Researcher: The surface this nanobody covers on hypoxanthine phosphoribosyltransferase is mostly loops, with an acidic patch beside aromatic side chains and the C-terminal tail at one edge.

The target sequence: MNNDILKVLYSTEQIDEACKRLGKQIQKVYADKVPVVIGVLKGATFFMSDIVRQADTYMEIDFIDVSSYHGTTQSSGKVDLVTDISTDVSGRDVLIIEDIVDTGRTLKFLMDNLTKRGARSIKVCTLLDKPAGRQLEANSDFIGFEVPNEFVVGYGLDYDEKYRNLPYIGVLKPEIYTNN

The starting binder: EVQLVESGGGLVQAGDSLRLSCTASGRTLSGLVVAWFRQAPGKEREFVSVIRLKRGITDYADSVRGRFSISADSAKNTVYLQMNSLKPEDTAVYYCAVTPPRSSGYYQDEGEYLHWGQGTQVTVSS

How do they meet?

Modeller: The binder's CDR3 supplies most of the interface, CDR2 reaches the acidic patch, and CDR1 lies by the tail. Every structure and binding outcome here is predicted from a modelled interface, not measured. Numbering runs sequentially along each chain, with no antibody scheme.

Researcher: Trial 1 edits the binder with Pro101→Gln, Tyr106→Ile and Tyr107→Ser. Pro101 meets target Tyr159 and Asp160, Tyr106 rests against target Ser68 and Arg105, and Tyr107 against target Tyr69. What happens?

Modeller: Computed binding holds steady, and the starting design remains the parent, the best so far on which edits are made. Gln101 keeps the backbone bond to target Asp160, and Ile106 reaches target Thr106, perhaps offsetting the lost packing on target Tyr159 and Tyr69.

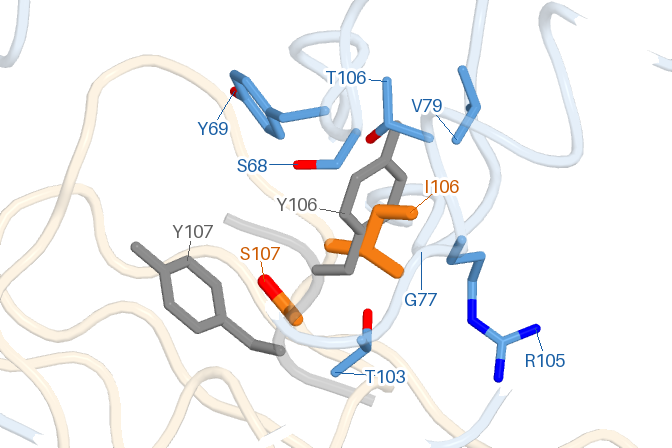
Tyr106→Ile and Tyr107→Ser near target Ser68, Tyr69 and Thr106, with old side chains gray, new ones orange and target residues blue. Here and below, any dashes link polar atoms that lie close in one sampled model; the text goes by what most predictions agree on, which may be fewer bonds.

Researcher: Trial 2 is Asp109→Thr. The aspartate touches target Thr103 and Gln135 and forms a salt bridge with Arg105.

Modeller: The edit is predicted to be neutral and is not kept. Threonine preserves the packing without the salt bridge, suggesting that the charge pair is dispensable.

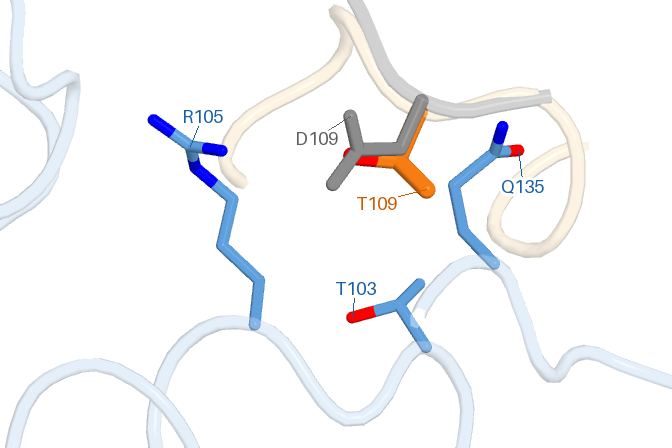
Asp109→Thr beside target Thr103, Arg105 and Gln135.

Researcher: In trial 3, Ser103→Ile replaces a serine that hydrogen-bonds to target Asp158, Glu161 and Arg164.

Modeller: Predicted binding is far weaker, so the parent stays. No reliable bound arrangement emerges, but a branched, nonpolar side chain probably fits poorly among these charged groups.

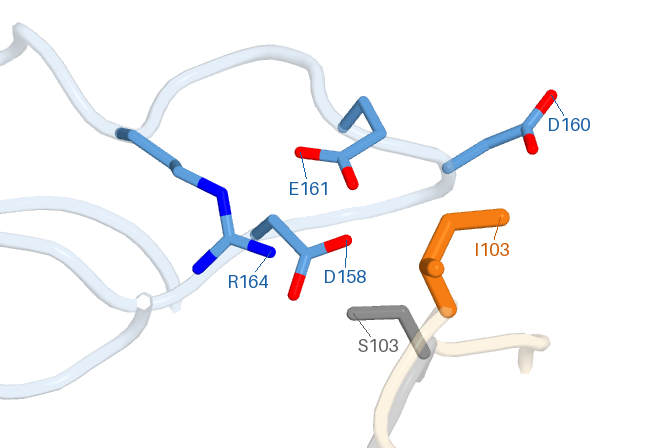
Ser103→Ile among target Asp158, Glu161 and Arg164.

Researcher: Trial 4 pairs Pro100→Leu with Ser104→Tyr. The proline sits against target Phe151, Tyr159 and Tyr177, while the serine's backbone bonds to target Ser68.

Modeller: The pair underperforms in silico and is dropped. The binder's placement becomes uncertain. Either larger side chain might crowd the interface, but their effects cannot be separated.

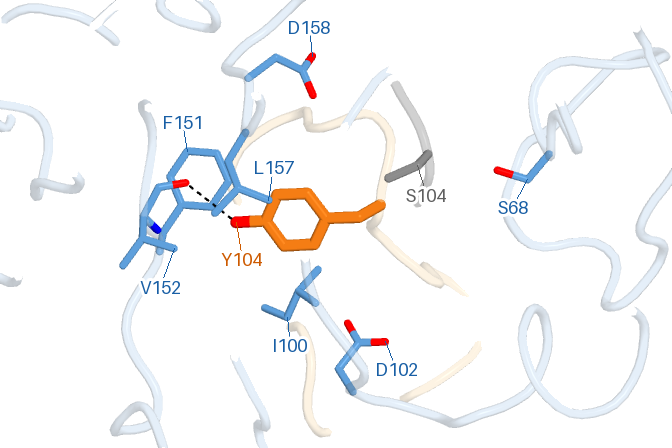
Ser104→Tyr near target Ser68, Phe151 and Asp158.

Researcher: Trial 5 combines Ser103→Ala, at the charged patch, with Tyr106→Gly, at the ring beside target Ser68 and Arg105.

Modeller: Predicted binding is about the same, and the parent stands. Gly106 only grazes target Ser68. Ala103 loses the side-chain hydrogen bonds but retains the backbone bond to target Asp158, so isoleucine's problem is more likely bulk than the missing hydroxyl.

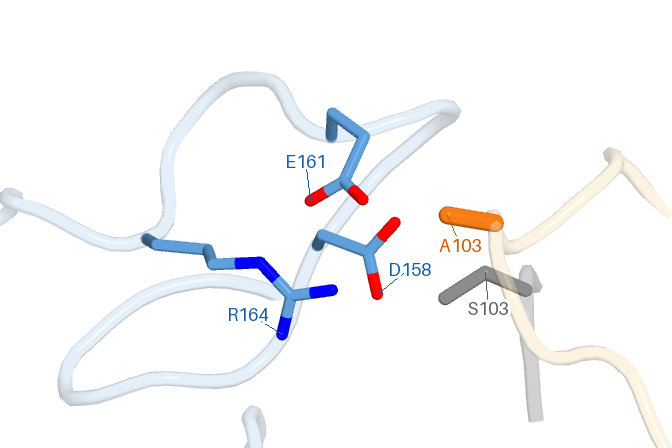
Ser103→Ala with target Asp158, Glu161 and Arg164.

Researcher: Trial 6 makes Asp109→Glu and Glu112→Phe. Asp109 pairs with target Arg105, while Glu112 touches target Thr103 near the like charge of target Asp102.

Modeller: Together they are predicted to be neutral, and neither is kept. Glu109 bonds to the backbone of target Arg105, and Phe112 removes the like-charge pairing. Any benefit may be cancelled as binder Arg55 and Pro101 lose bonds to target Asp160.

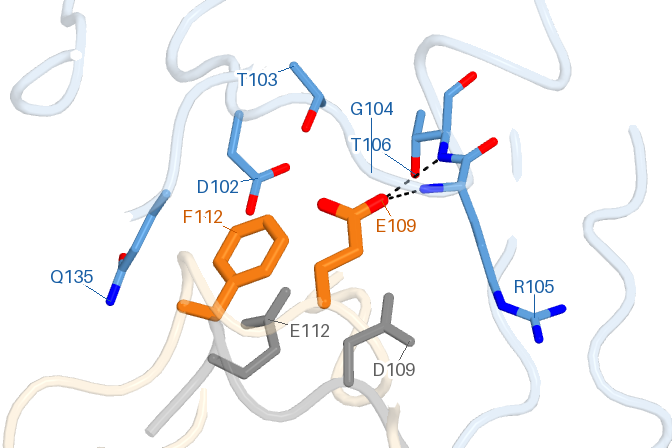
Asp109→Glu and Glu112→Phe near target Asp102, Thr103 and Arg105.

Researcher: What about trial 7, Asp109→Arg, at that same site by target Thr103, Arg105 and Gln135?

Modeller: Computed binding goes down, and the edit is discarded. The complex is too uncertain for reading contacts. Since threonine is tolerated, bulk or repulsion from target Arg105 is a likelier cause than losing the salt bridge.

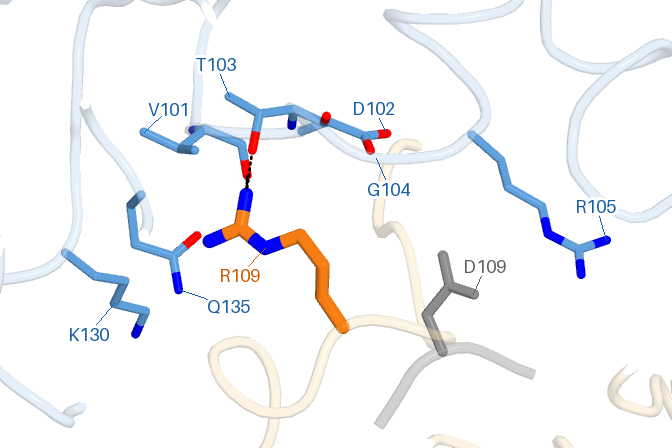
Asp109→Arg near target Arg105, Lys130 and Gln135.

Researcher: Trial 8 is Ser30→Leu in CDR1, where the serine just brushes target Thr178 and Asn180.

Modeller: This is expected to enhance affinity and becomes the parent. Leucine itself only skims target Tyr177 and Thr178, but binder Gly31 and Lys54 gain hydrogen bonds to target Tyr159 and Asn180, respectively. The benefit may come from the loop resettling.

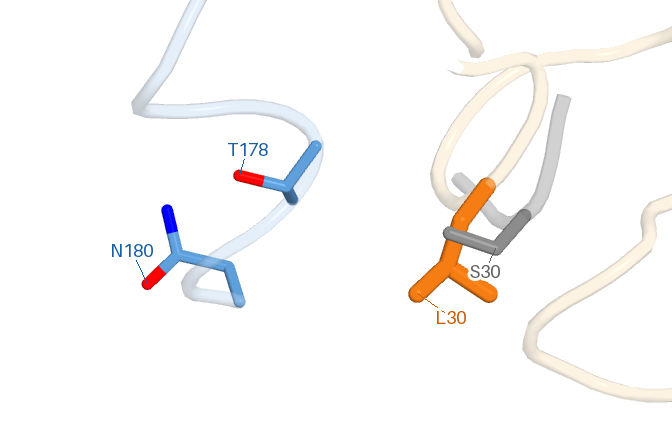
Ser30→Leu beside target Thr178 and Asn180.

Researcher: Trial 9, Gly31→Asn, changes the glycine whose backbone now bonds to target Tyr159.

Modeller: Predicted binding is stronger, and the edit is carried forward. Asn31 lies against target Tyr177, while binder Arg27 and Thr28 gain hydrogen bonds to target Thr178. A closer fit along the tail is the likely reason.

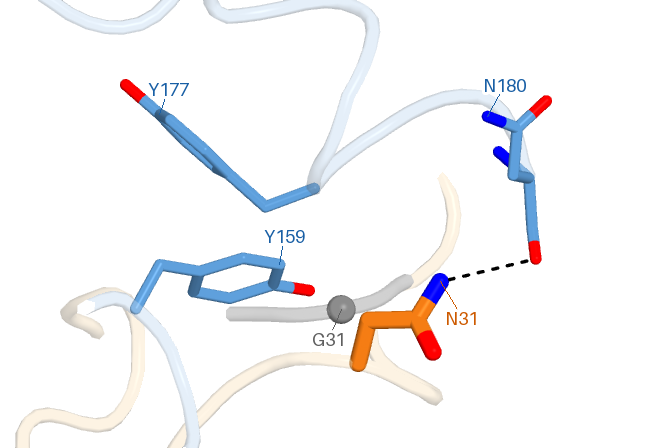
Gly31→Asn with target Tyr159, Tyr177 and Asn180.

Researcher: Trial 10 is Arg27→Val. The arginine both contacts and hydrogen-bonds to target Thr178.

Modeller: The edit is predicted to be deleterious, so arginine stays. Valine still touches target Thr178, but its side chain cannot hydrogen-bond, and binder Thr28 loses packing on the tail. Both changes plausibly contribute.

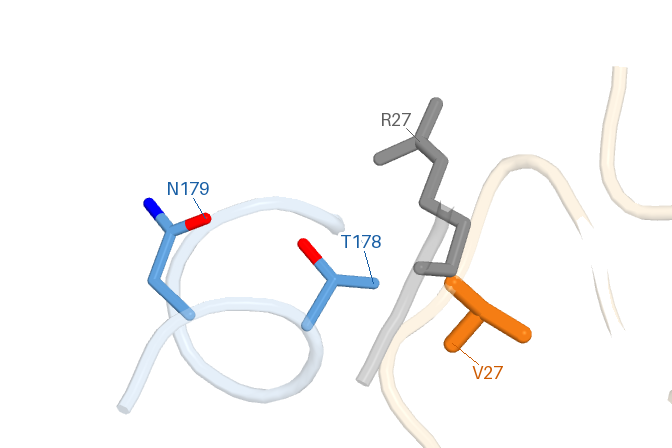
Arg27→Val beside target Thr178 and Asn179.

Researcher: In trial 11, Ile57→Asp replaces a CDR2 residue that currently leans on target Tyr69.

Modeller: Computed binding is essentially unchanged, as is the parent. Asp57 instead contacts target Thr73 and bonds to it through its backbone, apparently an even exchange.

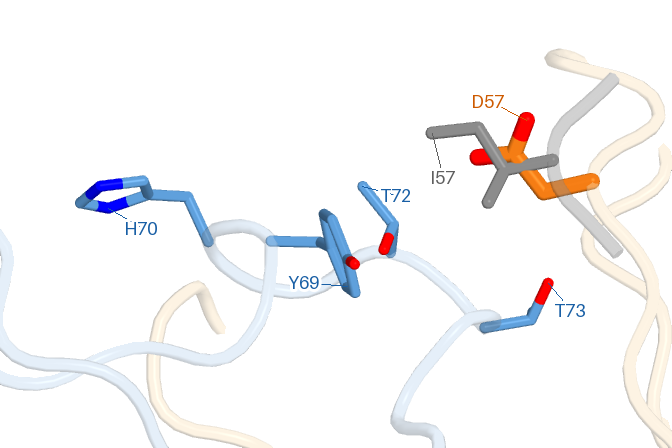
Ile57→Asp near target Tyr69 and Thr73.

Researcher: Trial 12 joins Leu32→Ile with Tyr106→Phe. Leu32 touches target Tyr177. Tyr106 lies against target Ser68, Gly77 and Arg105, bonding to the Gly77 backbone.

Modeller: The pair outperforms the parent in silico and replaces it. Ile32 stays on target Tyr177, while Phe106 gives up the hydrogen bond and reaches target Val79 and Thr106. Binder Thr28 and Leu30 gain backbone bonds to target Asn179 and Tyr177. Either nonpolar packing or tail pairing could explain the gain, and neither edit is tested alone.

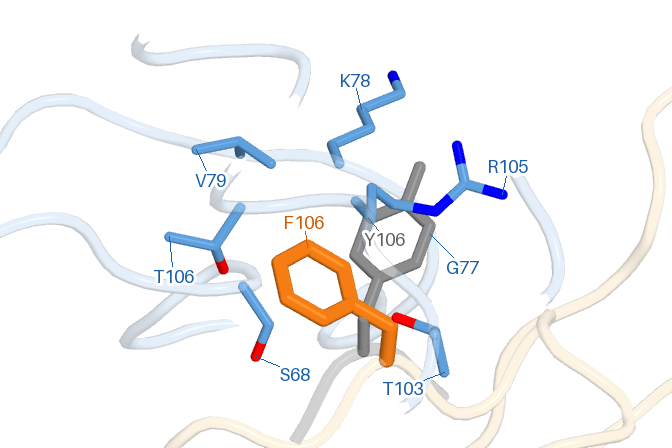
Tyr106→Phe among target Ser68, Val79, Arg105 and Thr106.

Researcher: Trial 13 makes Asn31→Asp and Ile57→Leu. Asn31 now hydrogen-bonds to target Tyr159, Asp160 and the Tyr177 backbone, while Ile57 scarcely reaches target Thr72.

Modeller: No real change in affinity is expected, and the parent is retained. Asp31 swaps its bond to target Asp160 for a like-charge approach. Leu57 meeting target Tyr69 and Gly71, and a salt bridge from binder Arg27 to target Glu175, may compensate.

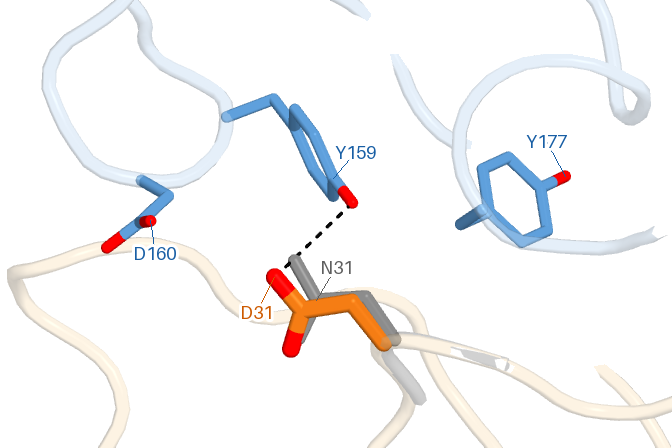
Asn31→Asp with target Tyr159, Asp160 and Tyr177.

Researcher: Trial 14 combines Ile32→Tyr and Tyr107→His. Ile32 rests on target Tyr177, and Tyr107 now has no consistent partner.

Modeller: Predicted binding is weaker, and both are dropped. Tyr32 still meets target Tyr177 and His107 finds no stable contact, but the binder shifts, and its Thr28 and Leu30 lose their backbone bonds to the tail. The larger ring may displace CDR1, although histidine could contribute.

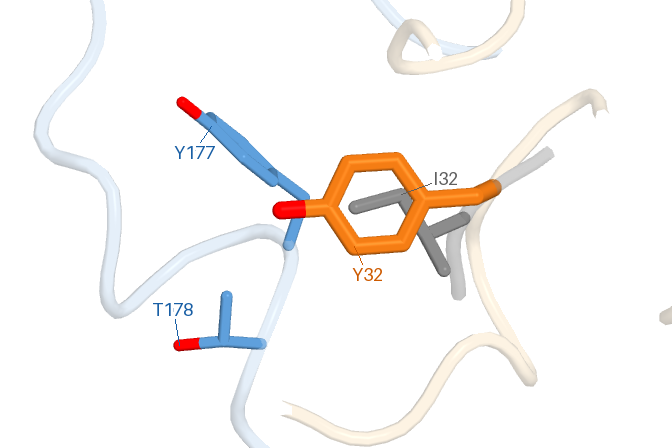
Ile32→Tyr beside target Tyr177 and Thr178.

Researcher: Trial 15, Glu112→Arg, reverses the charge next to target Asp102 and Thr103. How does it fare?

Modeller: It performs like the parent in silico and is not adopted. Arginine hardly reaches target Asp102 and forms no salt bridge, so charge here seems to matter little.

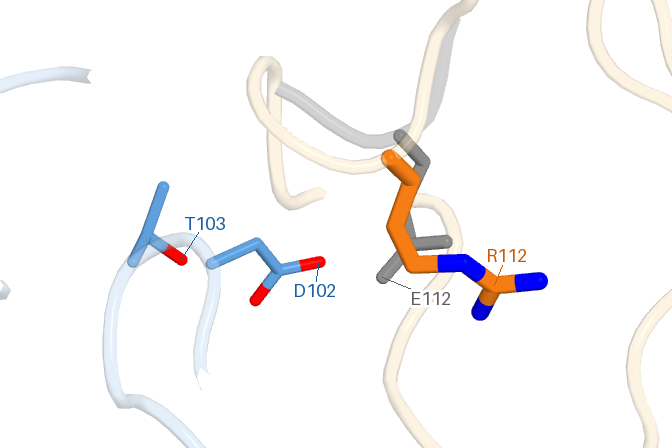
Glu112→Arg near target Asp102 and Thr103.

Researcher: Trial 16 brings Ser103→Asn, Tyr107→Trp and Asp109→Ser. Ser103 bonds to target Asp158 and Arg164, Tyr107 lacks a regular partner, and Asp109 pairs with target Arg105.

Modeller: The set is expected to reduce affinity and is left behind. Asn103's side chain bonds to target Glu161 instead, Trp107 grazes target Tyr69, and Ser109 replaces the salt bridge with a hydrogen bond. Extra bulk at binder position 103 would fit the earlier results, but is not isolated here.

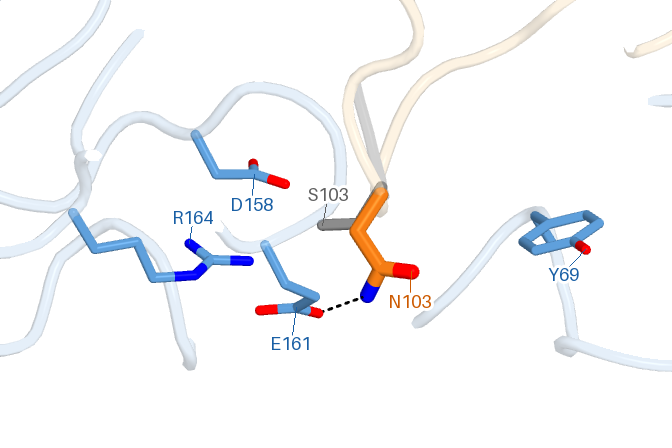
Ser103→Asn with target Asp158, Glu161 and Arg164.

Researcher: Trial 17 is Pro101→Asn. The proline lies on target Tyr159 and shares a backbone bond with target Asp160.

Modeller: Computed binding goes down, so proline remains. Asparagine adds a hydrogen bond to target Asp160, but the Tyr159 packing disappears, as does binder Arg52's salt bridge to Asp160. Glutamine also loses that packing in the neutral first trial, so disturbed polar contacts may matter more than the ring alone.

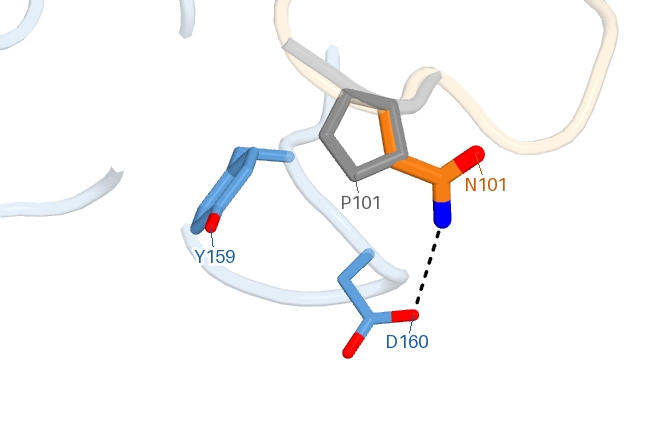
Pro101→Asn beside target Tyr159 and Asp160.

Researcher: Trial 18 makes Thr28→Val, Ile57→Asp and Gly105→Thr. The backbones of Thr28 and Gly105 bond to target Asn179 and Ser68, respectively, and Ile57 lightly brushes target Thr72.

Modeller: The combination is predicted to be beneficial and is kept. Both backbone bonds persist, Val28 adds packing against target Asn179, and Asp57 has no lasting contact. Binder Pro101, Arg102 and Asp109 also gain packing, suggesting a snugger fit. Ile57→Asp alone is neutral on an earlier parent, and no single edit can take the credit.

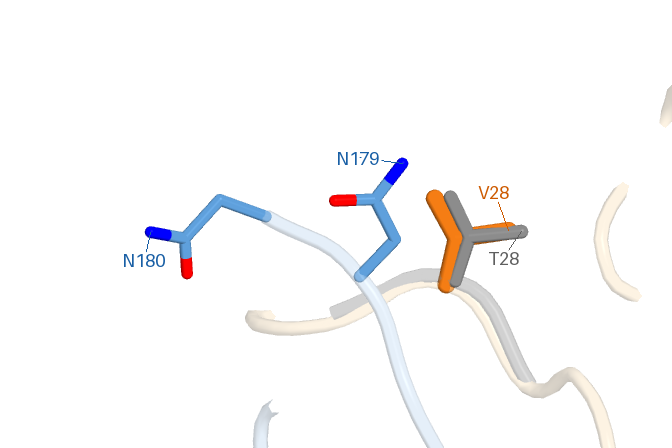
Thr28→Val beside target Asn179 and Asn180.

Researcher: Which design is best overall?

Modeller: The one from trial 18, carrying Thr28→Val, Ser30→Leu, Gly31→Asn, Leu32→Ile, Ile57→Asp, Gly105→Thr and Tyr106→Phe. Its predicted binding is far stronger than the starting design's, with moderate confidence in the modelled interface.

Its sequence: EVQLVESGGGLVQAGDSLRLSCTASGRVLLNIVVAWFRQAPGKEREFVSVIRLKRGDTDYADSVRGRFSISADSAKNTVYLQMNSLKPEDTAVYYCAVTPPRSSTFYQDEGEYLHWGQGTQVTVSS

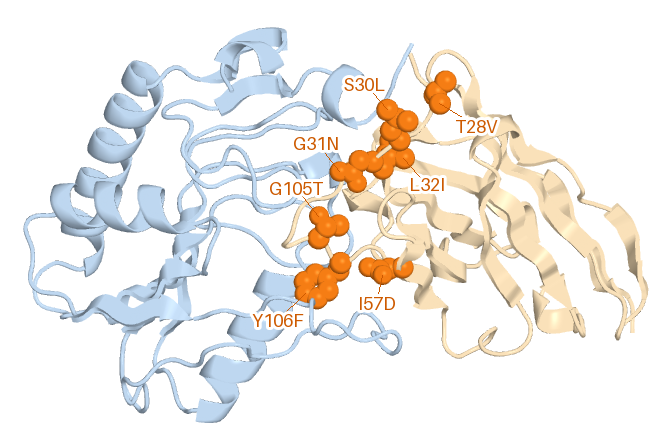
The whole final complex, with the target pale blue, the binder pale orange and side chains that differ from the start as orange spheres.

Researcher: What does this target want from a binder?

Modeller: The predictions favor a preserved CDR3 core, with Pro100, Pro101 and Arg102 against the target surface around Phe151 and Tyr159, supported by binder Arg52 pairing with target Asp160. Binder position 103 suits a small residue, serine or alanine. Phenylalanine fits at 106, although that position, like 57 and 112, tolerates varied side chains.

Every predicted gain includes a CDR1 edit, and the favored loop pairs its backbone with the target's tail. It has arginine at 27, aliphatic residues at 28, 30 and 32, and asparagine at 31. The predictions argue against valine at binder position 27, asparagine at 101, bulk at 103 and arginine at 109. Larger residues at 32, 100 and 104 also look unfavorable, though that evidence comes only from combined edits.